# Design review: a minibinder against archaeal peptidyl-tRNA hydrolase

The target is peptidyl-tRNA hydrolase from Archaea.

Target sequence: MNSADDEIKFVVVVRKDLGMGVGKIAGQVGHACSTVVWENPDRVANWFKYGNQKKAILKVQSESELIEIIKKAQAYGIITTIIRDAGKTQIEPNTMTCCGFGPDYSTKLDRLTGHLKLL

Starting binder sequence: DAEAEAEAASAAVMQPFYDALEESDDPEAVFEEYKKNGRAIMKAYVQEYYRENGIEPDPELQEERVELGHQMFFGSDEFAEIMLSIYMEEKNQ

Folding the sequences together gives this model.
């Protein structure tokens, strides 16, 4: 049971089915982080300053699985940061590779991603 | 396009890390060096975002965004542990 103040976390869900190497995964997750910092700086600042700075990197095994989570997140008003690869290496152009969710309350995010395994 | 340029800049910053992993017999040390460079990596991402979106740099705002991004991406051992685990899994295939 969390305290009266629910924890704030940031979740990145990565498509493991794409077979990206570790460097490519790091780059895609880094792109998600820089994008959310720019597009939602107040939310990230709250995560840094007033939350526990919690984050999780999770995986799915298909594009359809990731899209379903994104649609639910958007319906709940959760910030989604979709990252697509430009197609330079390893995978087809404009492929969705990962998505960031939040930062937002952990209980809210767990409804979307709590069943997923850690990367 | 701006998204392709961001991907290219990220790849260029990451290339020394990939090269070091391929040449090293101590991947944990390589990941520790990668973490030490993490702020410079995040700065490159933030600067490229400014260029992509035609945003005038504000040095104080840029520094704040770099720090927030650095903490989000590199600020805990969880990221390093996950990346090392993936690398070790790939190496053992």
């Amino acid at each position: 049971m969390n305290s009266a103040d629910d924890e704030i976390k940031f979740v990145v869900v990565v498509r493991k089915d794409l077979g990206m190497g570790v460097g490519k995964i790091a780059g895609q997750v880094g792109h998600a982080c820089s994008t959310v910092v720019w597009e939602n700086p107040d939310r990230v600042a709250n995560w840094f300053k007033y939350g526990n700075q919690k984050k999780a990197i999770l995986k799915v095994q298909s594009e359809s699985e990731l899209i379903e989570i994104i649609k639910k997140a958007q319906a709940y008003g959760i910030i989604t940061t979709i990252i697509r690869d430009a197609g330079k290496t390893q995978i087809e152009p404009n492929t969705m590779t990962c998505c960031g969710f939040g930062p937002d309350y952990s209980t809210k995010l767990d409804r979307l991603t709590g069943h997923l395994k850690l990367l | 396009d701006a998204e392709a340029e961001a991907e290219a800049a990220s790849a260029a910053v990451m290339q020394p890390f990939y090269d070091a992993l391929e040449e090293s017999d101590d991947p944990e040390a390589v990941f520790e060096e990668y973490k030490k460079n993490g702020r410079a990596i995040m700065k490159a991402y933030v600067q490229e975002y400014y260029r992509e979106n035609g945003i005038e740099p504000d040095p104080e705002l840029q520094e704040e965004r770099v720090e927030l991004g650095h903490q989000m991406f590199f600020g805990s051992d969880e990221f390093a542990e996950i990346m090392l685990s993936i690398y070790m899994e790939e190496k053992n295939q």

All structures and outcomes here come from computed predictions rather than measurements.

## The central helices and the target surface around W38

With binder Q to L at position 71 in place, the mutant is predicted to bind less well than the parent sequence. Q71, in helix 3, rests against target F48, whereas the mutant cannot be placed reliably on the target. Leucine might seem a natural partner for an aromatic ring, and the contacts leave the loss unexplained. Q71 stays.

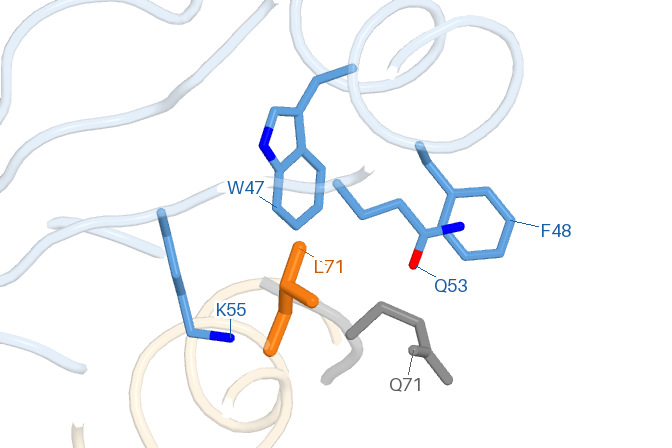
Q to L at position 71, overlaid on the parent pose, with the old side chain gray, the new one orange and target W47, F48, Q53 and K55 blue. These views use one predicted model apiece and draw its polar contacts as dashes; some don't hold up in repeat predictions, and the text doesn't count them.

After Y to L at position 45, in helix 2, predicted affinity is about level with the parent sequence. Tyrosine touches target G30 and S34, while leucine reaches only G30, and binder E7 loses target A86. The ring seems dispensable here, but without a gain the mutation is dropped.

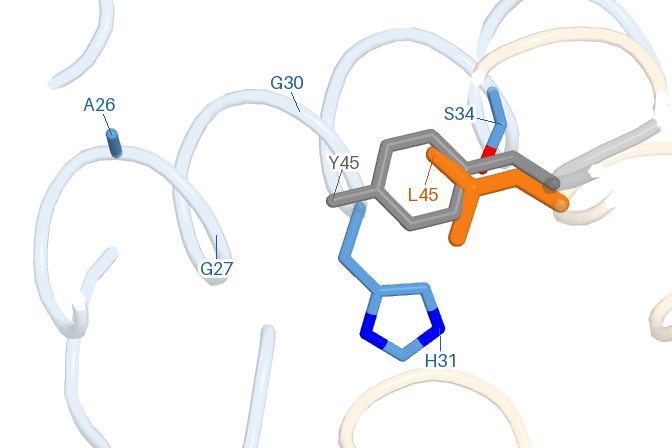
Y to L at position 45, beside target G30, H31 and S34.

When it comes to R to E at position 65, modelled binding gets worse. This helix 3 arginine lies against target V37, W38 and P41, and glutamate yields no dependable pose. A shorter, negative side chain may cover the tryptophan poorly, so R65 is retained.

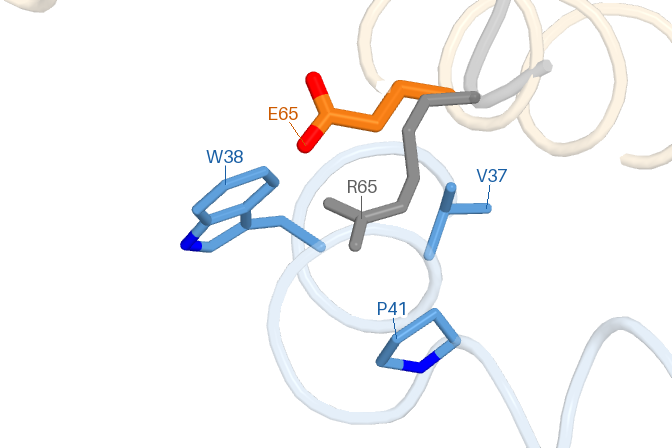
R to E at position 65, overlaid on the parent pose near target V37, W38 and P41.

Changing I to K at position 55 seems neutral for predicted binding. The isoleucine, in the loop between helices 2 and 3, touches target W38. The mutant's placement is uncertain, making this weak evidence that lysine is tolerated, and I55 remains.

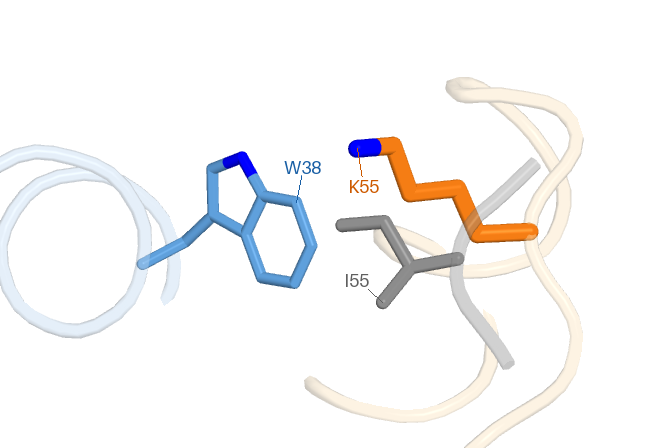
I to K at position 55, next to target W38.

## Helix 1 near target H31

With E to N at position 7 in place, the mutant is predicted to outbind the parent sequence. E7 touches target A86, whereas N7 sits against target H31 and hydrogen-bonds to it through the binder backbone.

The pose also shifts. Binder R65 gains a hydrogen bond to the backbone of target W38, and binder M72 and I82 meet target V37 and K55, respectively. Binder Y18 loses target G23, and binder M72 loses target F10. The benefit may owe as much to this reseating as to the asparagine itself. N7 joins the parent sequence.

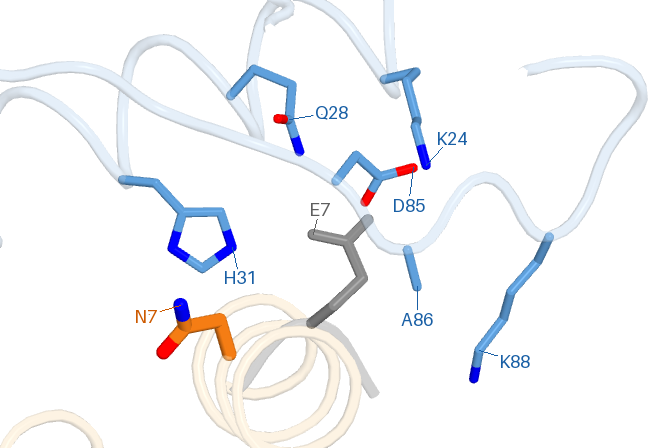
E to N at position 7, with target Q28, H31, A86 and K88.

## The contact faces of helices 3 and 4

After L to F at position 68, the binder is expected to show a large loss in affinity. L68, in helix 3, fits against target P41, A45 and F48, and no reliable pose emerges with phenylalanine. The larger, rigid ring probably crowds this patch. L68 is kept.

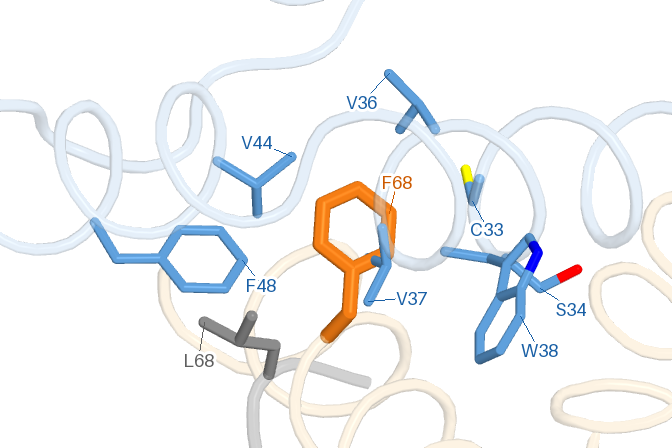
L to F at position 68, overlaid on the parent pose near target V37, V44 and F48.

As for I to L at position 86, predicted binding gets much worse. I86, in helix 4, contacts target V22, I25 and L119, while the mutant has no settled placement. The two side chains share size and hydrophobicity, so the shifted branch point may be responsible. The mutation is discarded.

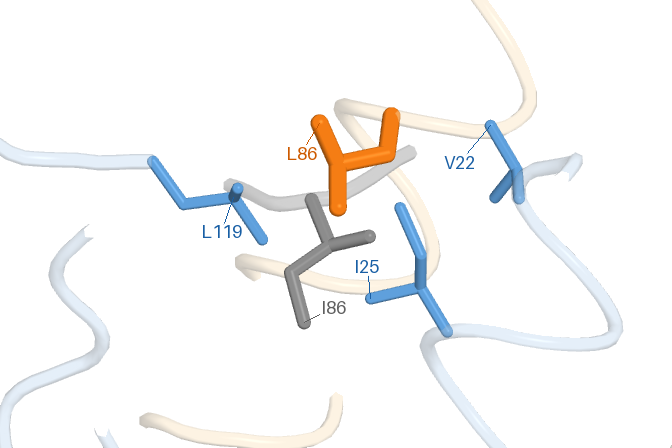
I to L at position 86, among target V22, I25 and L119.

Changing R to D at position 65 seems to hurt modelled binding severely. Arginine now lies against target W38 and P41 and hydrogen-bonds to the W38 backbone, while aspartate leaves the pose unresolved. Both acidic replacements lose ground, suggesting a need for arginine's reach, charge or hydrogen-bond donors. R65 stays.

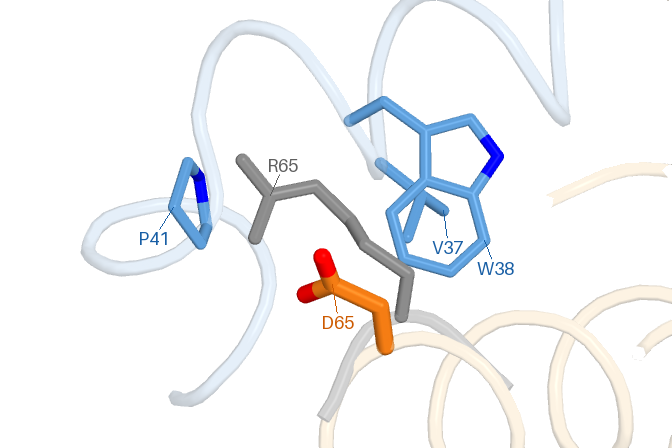
R to D at position 65, facing target V37, W38 and P41.

With L to R at position 61 in place, the mutant appears to match the parent sequence in predicted affinity. L61, in helix 3, has no consistent target partner. Arginine forms a salt bridge with target D42, and binder Y49 gains a hydrogen bond to target E39. Such polar pairs may only repay the cost of displacing water, and L61 is retained.

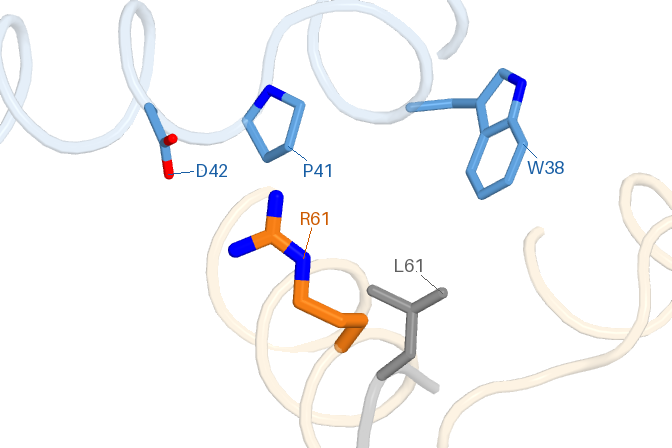
L to R at position 61, near target W38, P41 and D42.

## Helices 1 and 4 and the interface rim

After Y to E at position 18, the binder shows a computed gain in affinity over the parent sequence. The helix 1 tyrosine rests on target A26 and G27, while glutamate contacts G23, K24 and G27 in a shifted pose. Binder F17 now reaches target A26, and binder L21 reaches target V22 and G23. In exchange, binder Y45 loses a hydrogen bond to target S34, and binder L68 leaves target P41.

An acid plausibly suits the nearby lysine, and removing the ring may let helix 1 settle against this glycine-rich stretch. E18 is carried forward.

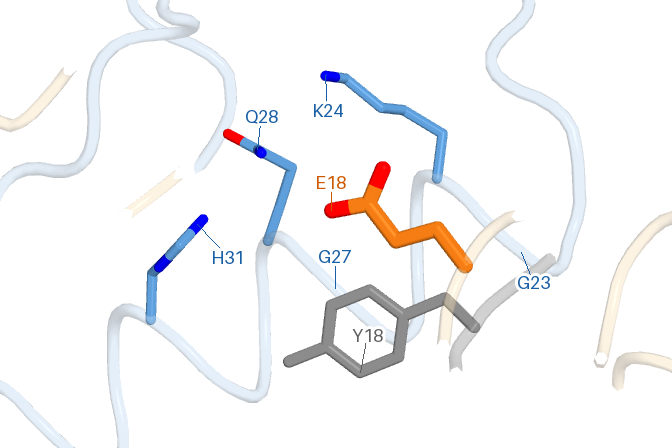
Y to E at position 18, with the old binder overlaid on the new pose beside target G23, K24, G27 and Q28.

For Q to L at position 15, predicted binding gets far worse. Q15, in helix 1, only grazes target K88, and the mutant lacks a trustworthy pose. So faint a contact does not explain so large a loss. Q15 remains.

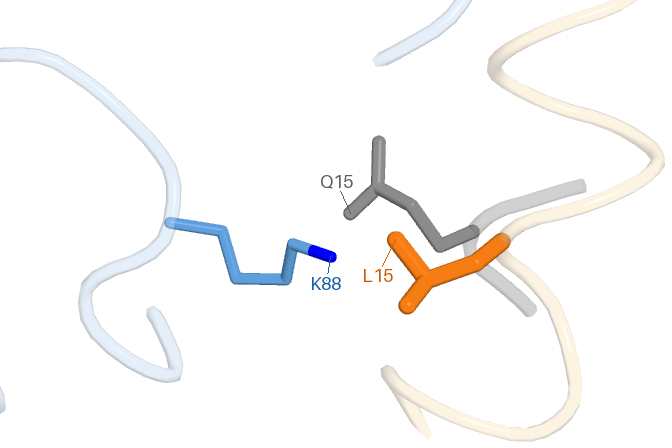
Q to L at position 15, near target K88.

Changing Q to W at position 15 also seems to hurt predicted binding badly. Where glutamine brushes target K88, tryptophan finds no lasting partner. Binder M14 gains target G27, but binder F17 and Y45 lose their packing against target A26 and S34, and binder E22 loses a hydrogen bond to the target V22 backbone. Both hydrophobic replacements fare poorly, so a polar residue here may help seat the helix indirectly. Q15 is kept.

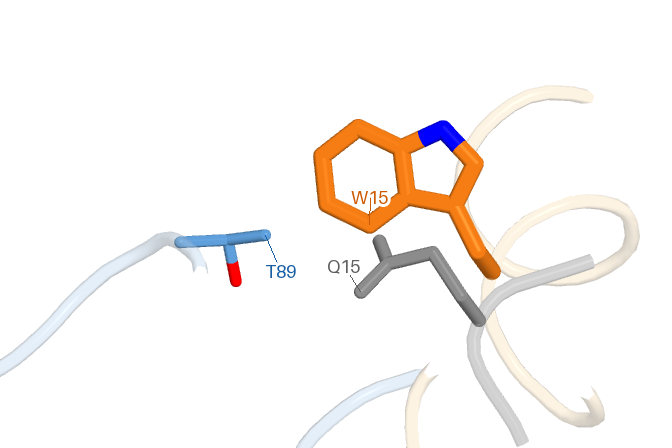
Q to W at position 15, with the old binder overlaid on the new pose near target T89.

With E to L at position 89 in place, the mutant is predicted to bind about as well as the parent sequence. E89, in helix 4, skims target L119, and leucine makes no persistent contact. Binder E90 trades its hydrogen bond to the target V22 backbone for a salt bridge with target K16. Binder L68 regains target P41, while binder L21 loses target V22. These changes may cancel out, and E89 stays.

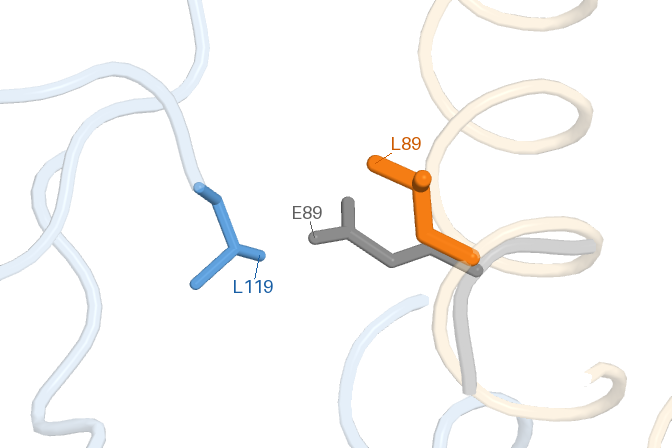
E to L at position 89, beside target L119.

## The hydrophobic center and its edges

After M to F at position 14 and M to L at position 83, the binder is expected to gain affinity. In helix 1, M14 touches only target H31, whereas F14 covers G30, H31 and S34. In helix 4, position 83 keeps target A26 and exchanges I25 for I57. Binder Y45 also gains a hydrogen bond to target T35.

A flat ring may suit the surface left open by target G30, but neither mutation is tested alone, so the credit cannot be divided. Both enter the parent sequence.

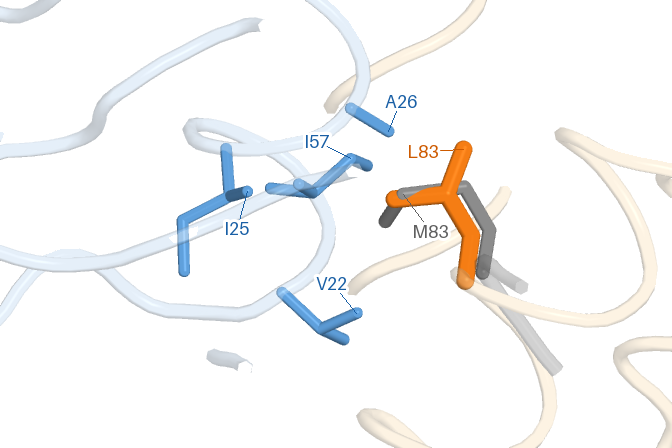
M to L at position 83, with target V22, I25, A26 and I57.

When Y to Q at position 50, M to L at position 72 and I to A at position 86 come together, modelled binding gets better. Q50, in helix 2, keeps tyrosine's contact with target W38. L72, in helix 3, retains target F10, C33, W47 and F48 and swaps V37 for K55. Binder A86 still touches target V22 and L119, so that site seems to accept a small side chain despite the earlier loss with leucine.

Elsewhere, binder F17 and E22 gain packing against target G27 and G23, and binder E18 hydrogen-bonds to target Q28. The binder may sit more snugly overall, though no single mutation can be credited. All three are carried forward.

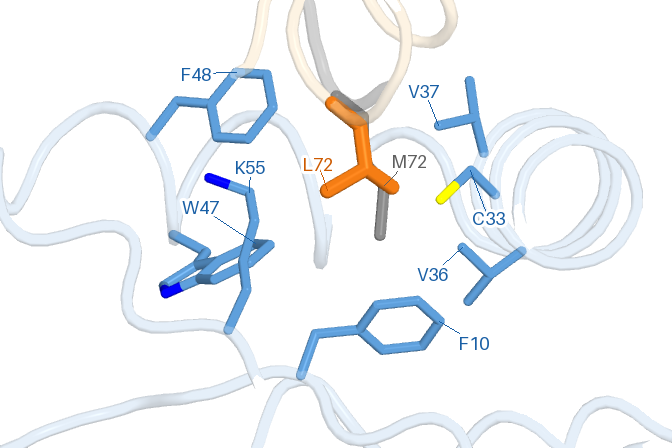
M to L at position 72, among target F10, C33, W47, F48 and K55.

Changing L to Y at position 83 seems to hurt predicted binding. Tyrosine keeps leucine's contacts with target A26 and I57 and adds V22 and V29. Binder E22 reaches target G21, and binder E78 forms a salt bridge with target K55. However, binder L72 loses target F10 and K55, and binder Y87 loses target V22. The bulky ring may make its contacts at its neighbors' expense, and L83 stays.

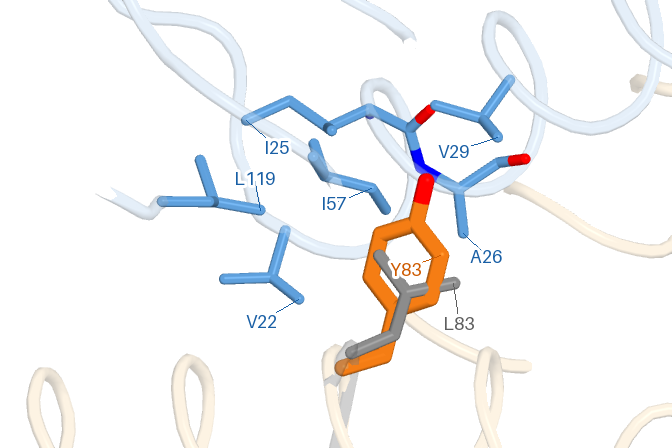
L to Y at position 83, with target V22, A26, V29 and I57.

## The whole interface

The best design carries N7, F14, E18, Q50, L72, L83 and A86. It is predicted to bind far better than the starting sequence, with a confidently modelled interface.

Final binder sequence: DAEAEANAASAAVFQPFEDALEESDDPEAVFEEYKKNGRAIMKAYVQEYQRENGIEPDPELQEERVELGHQLFFGSDEFAEILLSAYMEEKNQ

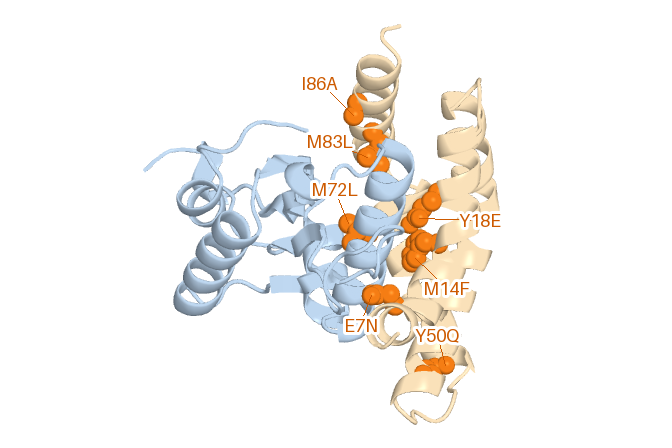
The final complex, with the target pale blue, the binder pale orange and side chains that differ from the start as orange spheres.

The predictions favor a closely fitted hydrophobic center. Binder L68, L72, F73, F79, I82 and L83 cover a surface that includes target F10, A26, V29, C33, F48 and I57. Leucine is preferred to the aromatics tried at positions 68 and 83. At position 86, facing target V22 and L119, isoleucine or alanine is accommodated, while leucine is best avoided.

Along helix 1, the predictions favor glutamate at position 18, which ends up with a salt bridge to target K24 and a hydrogen bond to target Q28. Binder F14 and F17 lay their rings over target G30 and G27, although F14, like Q50, L72, L83 and A86, improves the design only as part of a combination. N7 helps when introduced but is absent from the final contacts.

Around target W38, the predictions favor keeping binder R65, whose long side chain both packs and donates a hydrogen bond, and avoiding acids at that position. They also favor glutamine over the hydrophobic replacements tried at binder positions 15 and 71. An extra salt bridge at the rim is not enough to ensure a predicted gain.